# A minibinder against a beta-hydroxyacyl-ACP dehydratase

## The starting design and how it sits

The starting design is a 63-residue minibinder that lays two helices and their neighbouring loops against a beta-hydroxyacyl-ACP dehydratase from Thermodesulfobacteriota. All structures and effects on binding described here are computed, not measured.

Target sequence: MLQMNMDETWHNISHESDTSRDEALAKACAETGSPWFSGHFPNDPILPGIAILSMVTGVIKHHESENGNKVRISAIKRVRFRLPVKPDDMLTISVYLPPQGDGRSYHFKVTLHDQTACTGIVSFELLP

Starting binder sequence: GISVEAFIRFLRKAARDFASFKDLKRIAEELMREAGRFSEEERERIRRELEKIGREFFGEEYQ

Structure prediction before any mutation:
């Protein structure tokens, strides 16, 4: 989980408690007034891709911590942003380790109203 | 959209989550392009601040 300043809330993540070792699910939302929407772009309040990646990495870090692991991100790749996300949209974030993979590369899928909004791969390194 | 200041502030907070500056820099460049709204002057400012973040969090041997 990314550590945030008590004076600002960027987004909220609600982690599902019943996960497997290789899979996690969470819901996330960036509310109106979040720093993610701090730009002066009238009539276009769209959540930036960096926010979505922050939410995804937060889910992975939380899941790994529940498995007893501390991690750092070693790569983010094949990211595709497919749908605009607006303030107060509720996102569903699914991450999993493919059974035929290196055990260090989470595939993620972010959905909005059952439609894919973002996909990609986050690789990590275990810390001692 | 996100402001330049908030983009930089987030990159600074996130730097600890990356194994290397090279990976942080690569994704930051991709995200600036995805944002599509930063001017060239703003992109250069972000790049300058990213170099400061690199020196601060990854030391003088970063690339």
């Amino acid at each position: 989980m990314l550590q945030m300043n008590m004076d600002e809330t960027w987004h909220n993540i609600s982690h599902e408690s019943d996960t497997s070792r290789d899979e996690a699910l969470a819901k996330a939302c960036a509310e109106t007034g979040s720093p993610w929407f701090s730009g002066h772009f009238p009539n276009d309040p769209i959540l930036p891709g960096i926010a979505i990646l922050s939410m995804v990495t937060g889910v992975i870090k939380h899941h790994e911590s529940e498995n007893g692991n501390k991690v750092r991100i070693s790569a983010i790749k094949r990211v595709r942003f497919r749908l605009p996300v607006k303030p107060d949209d509720m996102l569903t974030i699914s991450v999993y380790l493919p059974p035929q993979g290196d055990g260090r590369s989470y595939h993620f899928k972010v959905t909005l109203h059952d439609q894919t909004a973002c996909t990609g791969i986050v690789s990590f390194e275990l810390l001692p | 959209g996100i402001s330049v200041e908030a983009f930089i502030r987030f990159l600074r907070k996130a730097a600890r989550d990356f194994a290397s500056f090279k990976d942080l820099k690569r994704i930051a460049e991709e995200l600036m392009r995805e944002a599509g709204r930063f001017s060239e002057e703003e992109r250069e400012r972000i790049r300058r601040e990213l170099e400061k973040i690199g020196r601060e969090f990854f030391g003088e041997e970063y690339q």

At the binder's N-terminus, Gly1 and Ser3 hydrogen-bond to a target loop around Ser38, while Ile2 rests on target Trp36 and Pro48. The first helix covers target Trp10 and Ile50. Where that helix ends, binder Asp17 and Ala19 pair their backbones with target Ile73, a strand residue. The second helix brings Ile27 and Leu31 onto a hydrophobic patch that includes target Leu53, Ile76 and Phe81.

Each step makes substitutions in the running best, initially this design, and is compared with it. Substituted residues always belong to the binder.

## The hydrophobic face and its rim

Step 1 changes Phe10 to Ile and Asp17 to Asn, and scores below the running best. Phe10 starts against target Trp10, Trp36, Ile50 and Ser54, and Asp17 forms a salt bridge with target Lys61. The variant cannot be placed reliably, so its contacts are unknown. Losing the aromatic ring, the charge or both could be responsible.

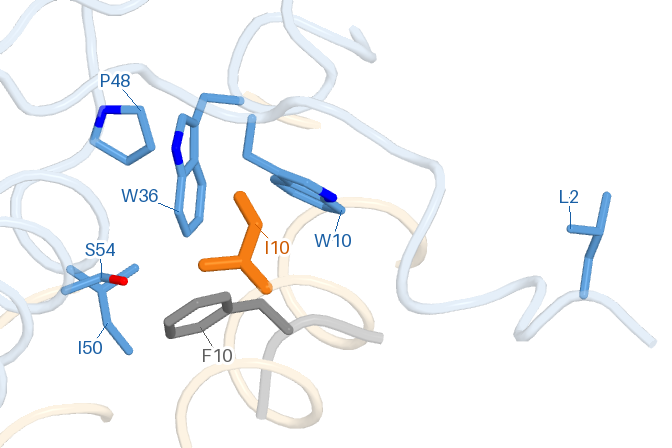
Phe10 to Ile near target Trp10, Trp36, Ile50 and Ser54, with the old side chain in gray, the new one in orange and target residues in blue. The close-ups each come from a single predicted structure, whose polar contacts are dashed; the discussion ignores those that don't recur across predictions.

In step 2, Ala19 to Leu and Glu34 to Met leave the design about level with the running best. Leu19 touches target Arg72 and Glu125 but lacks alanine's backbone bond to Ile73. Met34 trades a hydrogen bond to the backbone of target Gly49 for nonpolar contact with Leu53, Val79 and Phe81, while binder Ile27 leaves target Ile76. The gains and losses may cancel, and neither substitution is kept.

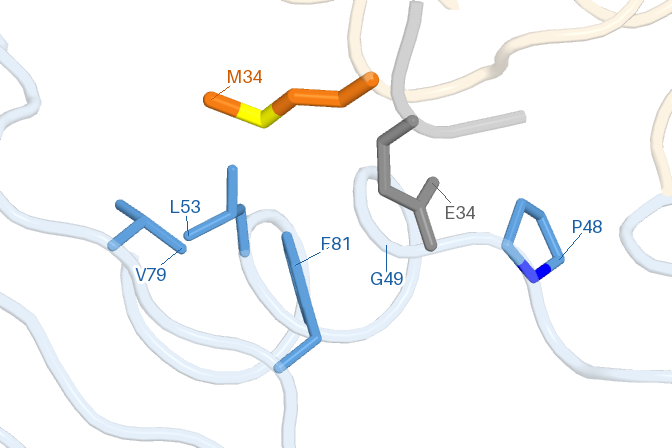
Glu34 to Met beside target Gly49, Leu53, Val79 and Phe81.

Step 3, Ile2 to Gln with Phe7 to Ile, is expected to hurt. In the running best, Ile2 sits on target Trp36 and Pro48, and Phe7 on target Ile50. A polar amide and a smaller hydrophobe plausibly cover these nonpolar surfaces less well, but there is no trustworthy model of the new complex to confirm it.

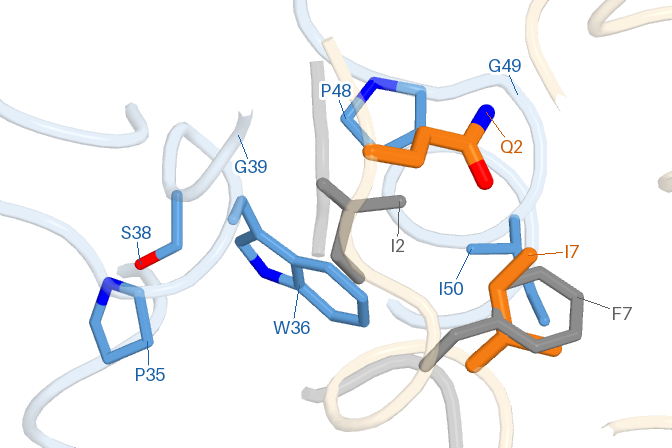
Ile2 to Gln and Phe7 to Ile, with target Trp36, Pro48 and Ile50.

Gly1 to Ala and Arg37 to Ile make up step 4, which scores below the running best. Gly1 bonds through its backbone to target Ser38, Gly39 and Ile46, and Arg37 lies against target Phe41. With the variant's position uncertain, the contacts cannot show which substitution matters.

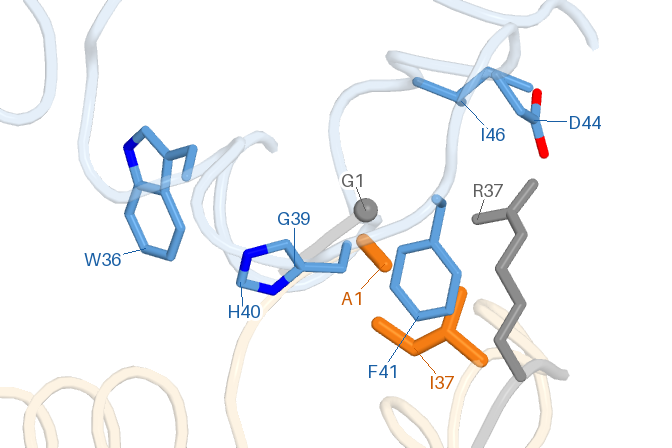
Gly1 to Ala and Arg37 to Ile, laid onto the earlier design's pose near target Gly39, Phe41 and Ile46.

Step 5 pairs Ile2 to Tyr with Arg16 to His and is expected to hurt. No dependable binding arrangement emerges. Arg16 reaches target Arg72 through its backbone, which histidine could in principle also do, whereas Ile2 packs against target Trp36 and Pro48. A poor fit for the larger tyrosine ring is therefore one possible cause.

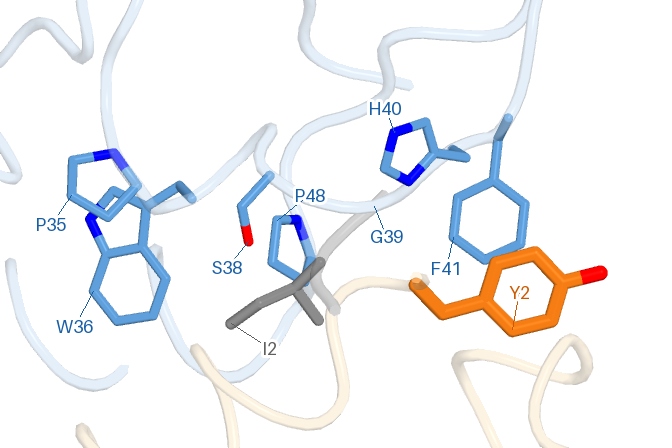
Ile2 to Tyr, overlaid on the earlier design's pose beside target Trp36, Ser38 and Pro48.

With Asp17 to Tyr and Leu31 to Val, step 6 scores below the running best. Tyrosine cannot supply the charge that pairs with target Lys61. Valine has less reach than Leu31, which spans target Gly49, Ile50, Leu53 and Phe81. Either loss could matter, though the prediction leaves the variant's placement unresolved.

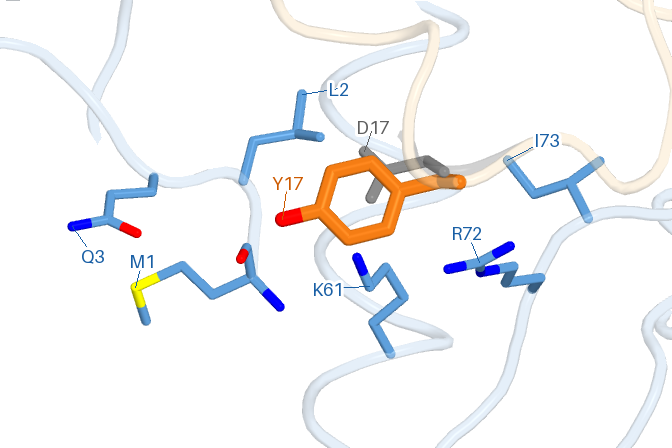
Asp17 to Tyr, superimposed on the earlier design's pose near target Leu2, Lys61 and Ile73.

Step 7 takes Asp17 to Trp and Glu34 to Tyr, a combination expected to hurt. Bulky aromatics replace the acids that engage target Lys61 and the backbone of target Gly49, and the resulting complex is too uncertain to read. As in steps 1 and 6, the charge at binder position 17 is gone, which suggests a shared cause.

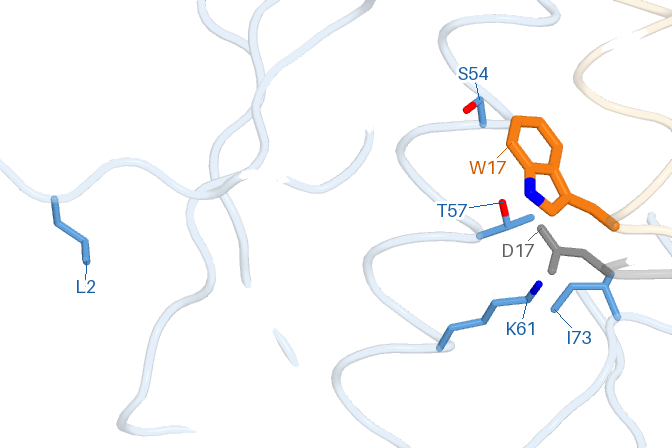
Asp17 to Trp among target Leu2, Thr57, Lys61 and Ile73.

Arg16 to Asp and Arg37 to Tyr, in step 8, make little predicted difference. Asp16 only grazes target Arg72, so the earlier backbone bond there appears dispensable. Tyr37 still leans on target Phe41, its flat ring perhaps standing in for arginine's long side chain and flat tip. The starting design remains the running best.

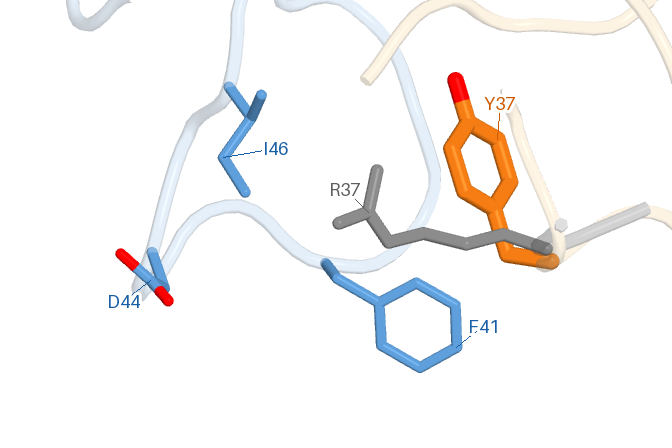
Arg37 to Tyr next to target Phe41, Asp44 and Ile46.

## Along the target's strand

Step 9 changes Asp23 to Glu and Ala35 to Gln, and scores far above the running best. Asp23 hardly reaches target Ser74, but glutamate, one methylene longer, lies against target Ala75 and hydrogen-bonds to the backbone of Ile76. Ala35 has no lasting partner, whereas Gln35 meets target Pro48. Longer side chains seem to close gaps at both ends of the second helix, though this step cannot divide the credit. Both substitutions are carried forward.

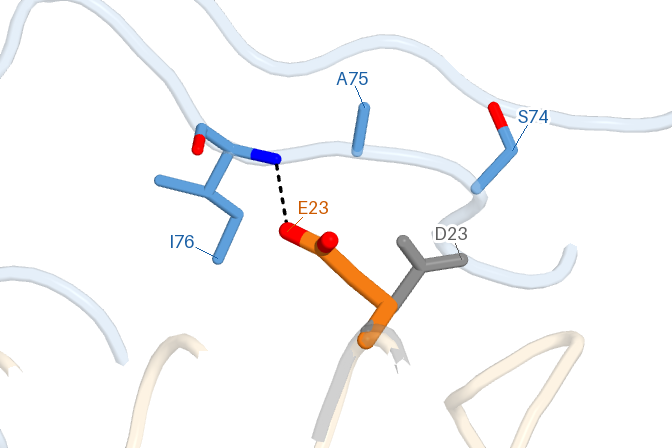
Asp23 to Glu alongside target Ser74, Ala75 and Ile76.

In step 10, Ala6 to Val and Asp17 to Asn are expected to hurt badly. Val6 keeps alanine's contact with target Trp10. Asn17 retains the backbone pairing with target Ile73, but offers target Lys61 a neutral hydrogen bond in place of the salt bridge. Binder Gly1 and Ser3 also lose their bonds to target Ser38. The cost may come from the missing charge, from a branched valine disturbing the N-terminus, or from both.

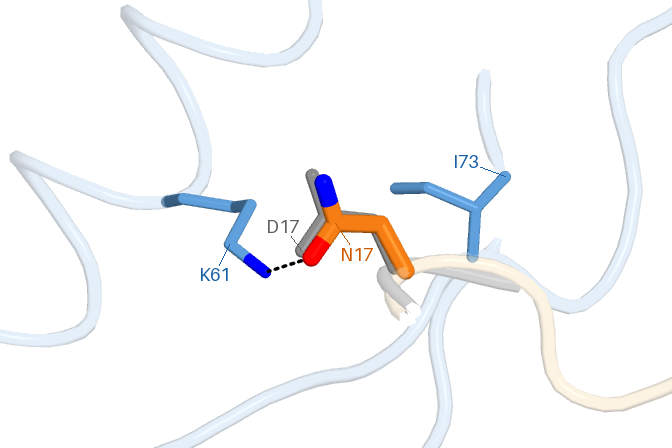
Asp17 to Asn with target Lys61 and Ile73.

## Around the target's tryptophans and Ile50

Step 11 combines Arg9 to Glu with Phe10 to Gly and scores above the running best. Glu9 stays on target Trp10 but gives up arginine's salt bridge to target Glu8. Gly10 merely brushes target Trp36 and Ile50, where phenylalanine packed broadly. These local losses do not explain an improvement.

Nearby, however, binder Ala6 gains target Trp36, binder Ile2 moves from Trp36 to target Ile46, and binder Ser3 bonds to the backbone of target Ser38. Binder Gly1 releases target Ser38 and Gly39. Removing the ring may let the start of the binder settle differently, although Glu9 could contribute too. Both substitutions join Glu23 and Gln35 in the running best.

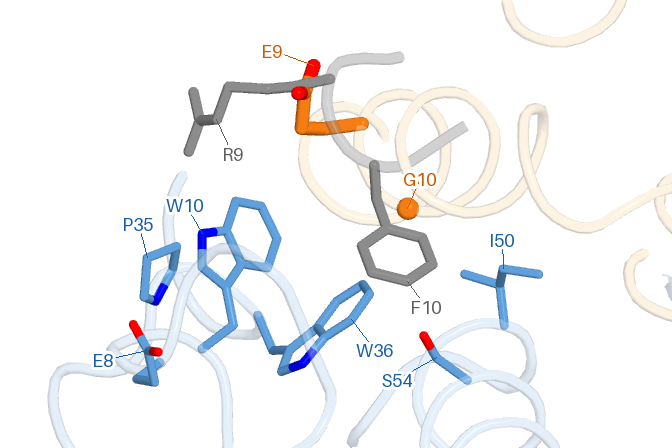
Phe10 to Gly and Arg9 to Glu, near target Glu8, Trp10, Trp36 and Ile50.

Phe7 to Asp and Arg37 to Asp put step 12 far below the running best. Phe7 covers target Ile50, which the new aspartate scarcely reaches. Arg37, by now resting on target Ile46, gives way to a residue with no stable contact. Binder Gly1 also loses its backbone bonds to target Asp44 and Ile46, and binder Lys13 its salt bridge to target Asp7. Short, charged side chains appear ill suited to covering the two isoleucines.

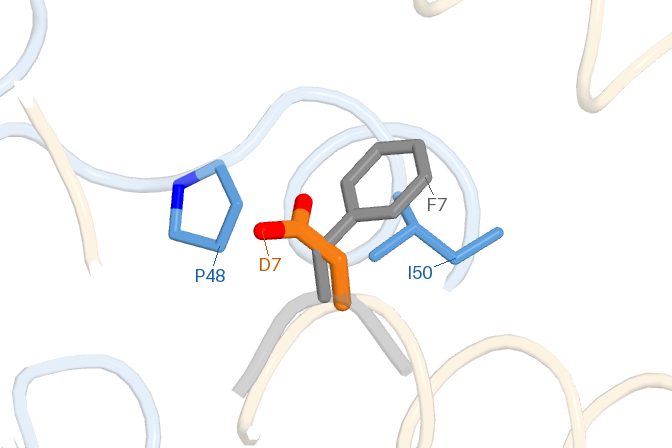
Phe7 to Asp beside target Pro48 and Ile50.

Step 13, Ala6 to Met with Asp17 to Trp, is expected to hurt considerably. The methionine adds target Pro35 to alanine's contact with Trp36. Trp17 spreads over target Thr57, Gly58 and Lys61 and keeps the backbone bond to Ile73, but forms no salt bridge. Further packing appears at binder Lys13, Ala14 and Ala19, while the N-terminus loses links to target Ile46 and Ser38. The added surface contact apparently does not repay those specific losses.

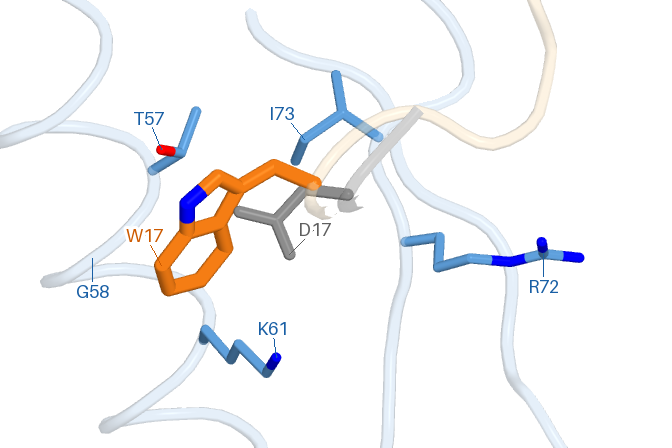
Asp17 to Trp with target Thr57, Gly58, Lys61 and Ile73.

## The target's loops and the adjoining patch

Step 14 introduces Gly1 to Tyr and Glu34 to Phe, and roughly ties with the running best. Tyr1 preserves the backbone bonds to target Asp44 and Ile46 and adds contact with Pro42, so this position need not be glycine. Phe34 sits on target Phe81, as the glutamate does. Binder Lys13 swaps its salt bridge for contact with target Met6, and binder Gln35 leaves target Phe81. The exchanges seem to balance, and the variant is not kept.

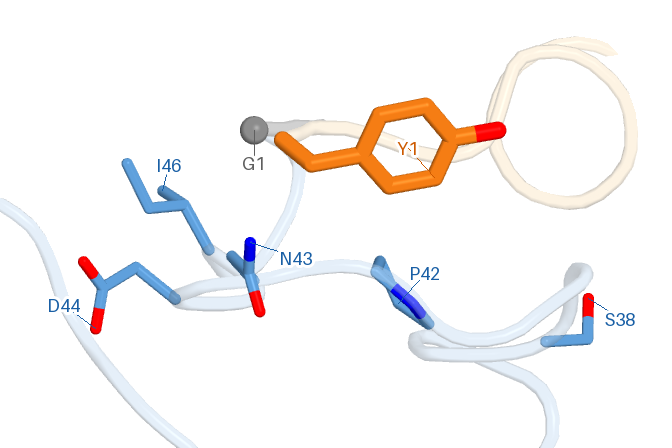
Gly1 to Tyr near target Pro42, Asp44 and Ile46.

With Leu11 to Ala and Arg37 to Leu, step 15 scores far below the running best. Ala11 retains only a trace of leucine's contact with target Ile50, and Leu37 fails to hold target Ile46. Binder Phe7, Ala19 and Ile27 also come away from target Ile50, Arg72 and Leu53, respectively. Leu11 may support the packing around it, but the loss at position 37 could share the blame.

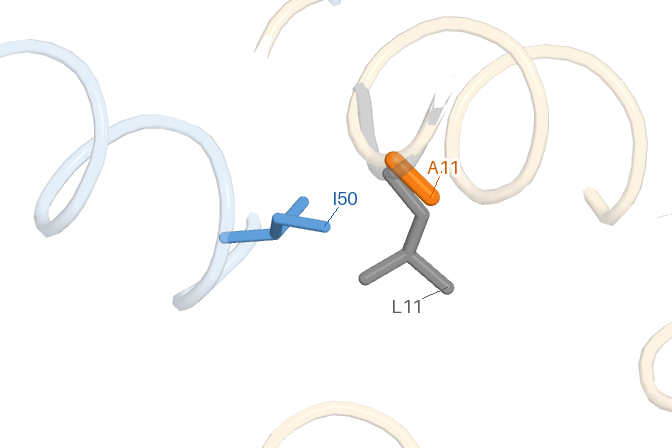
Leu11 to Ala opposite target Ile50.

Lys13 to Leu and Glu23 to Ile, in step 16, are expected neither to help nor to hurt much, and are not retained. Leu13 stays on target Trp10 and exchanges the salt bridge with target Asp7 for contact with Met6. Ile23 touches target Ser74 instead of Ala75 and drops the bond to Ile76. Binder Phe18 and Arg26 lose target Ile76 too, and binder Ile27 loses target Leu53.

In possible compensation, binder Glu34 forms a salt bridge with target Arg80, and binder Gln35 regains target Pro48. Since Glu23 is replaceable here, Gln35 may be the more important substitution of step 9.

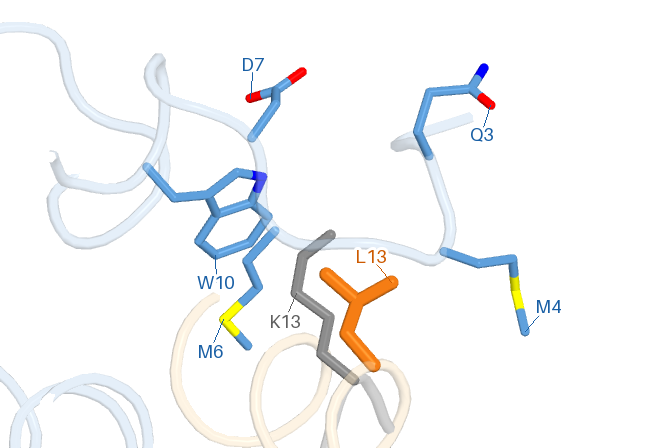
Lys13 to Leu among target Met6, Asp7 and Trp10.

Step 17 changes Ala6 to Glu and Gln35 to Ala, and the result scores far below the running best. Glu6 leaves target Trp36 for Phe37, Ser38 and Gly39, bonding to the loop's backbone, while the binder's first three residues lose links to target Ile46 and Ser38. Ala35 makes none of glutamine's contacts, namely hydrogen bonds to the backbone of target Leu47 and Gly49 and packing against Phe81. Competition for the loop and loss of the amide are both plausible causes.

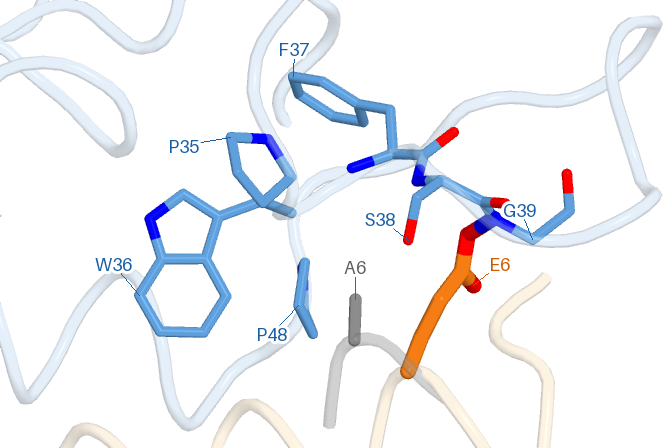
Ala6 to Glu beside target Trp36, Phe37, Ser38 and Gly39.

## The first helix and the loop after it

Step 18, Gly10 to Phe with Leu11 to Trp, is expected to hurt. The restored ring reaches target Met6, Trp36, Ile50 and Ser54, and Trp11 keeps leucine's contact with Ile50, but the binder shifts. Its N-terminus regains the older contacts with target Trp36, Ser38 and Gly39, and loses those that Ile2 and Ser3 acquired in step 11. This reversal supports the idea that bulk here governs how the helix sits, though either large ring could contribute.

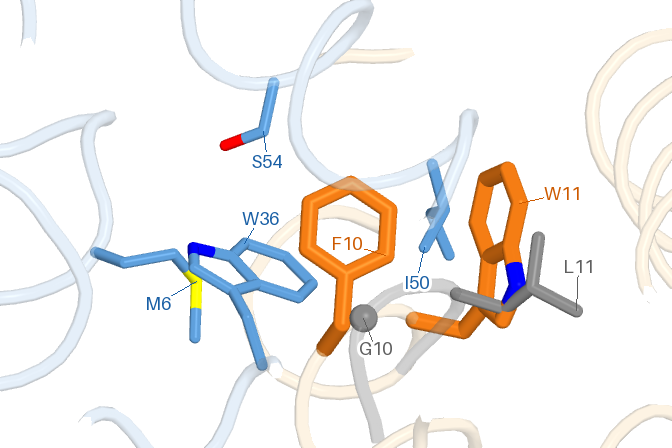
Gly10 to Phe and Leu11 to Trp, with target Met6, Trp36, Ile50 and Ser54.

In step 19, Gly10 to Phe and Phe18 to Glu score far below the running best. The binder adopts a different pose, with Phe10 against target Trp36, Pro48 and Ile50. Glu18 finds no steady partner, whereas Phe18 covers target Ile73 and Ile76. Replacing that hydrophobic anchor with a charge probably costs something, but its effect cannot be separated from the added bulk at position 10.

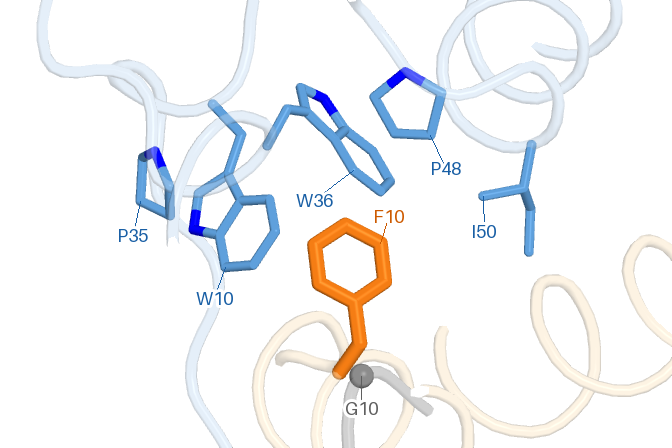
Gly10 to Phe near target Trp36, Pro48 and Ile50, with the old binder laid onto the new pose.

## The whole interface

The best design overall comes from step 11 and carries Arg9 to Glu, Phe10 to Gly, Asp23 to Glu and Ala35 to Gln. It scores far above the starting design, and its interface is predicted with confidence.

Final binder sequence: GISVEAFIEGLRKAARDFASFKELKRIAEELMREQGRFSEEERERIRRELEKIGREFFGEEYQ

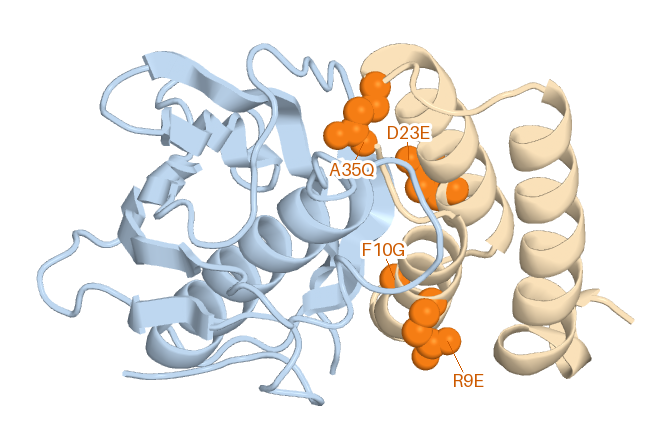
The final complex, with the target in pale blue, the binder in pale orange and side chains that differ from the start as orange spheres.

Because substitutions come in pairs, preferences at single positions remain inferences. The predictions favor a hydrophobic centre, with binder Phe7, Leu11 and Leu31 around target Ile50, binder Phe18 and Ile27 on target Ile76, and binder Ile2 on target Ile46 and Pro48.

Around that centre, they favor well-placed polar groups. Binder Asp17 pairs with target Lys61, and every variant that replaces it scores lower. The backbones of binder residues 17 and 19 hold target Ile73, and that of residue 1 holds target Asp44 and Ile46. Binder Gln35 and Glu23 are long enough to hydrogen-bond to the target's backbone, though position 23 also accepts isoleucine alongside Leu13. Binder position 34 tolerates methionine or phenylalanine in the pairings tried, and position 37 keeps its contact as arginine or tyrosine.

The predictions also favor small residues facing target Trp36, namely alanine at binder position 6 and glycine at 10, the latter alongside Glu9. They argue against adding bulk at those two sites, removing the charge at 17, shortening Leu11 or Gln35, and placing acids at 7, 18 or 37, where the target presents isoleucines.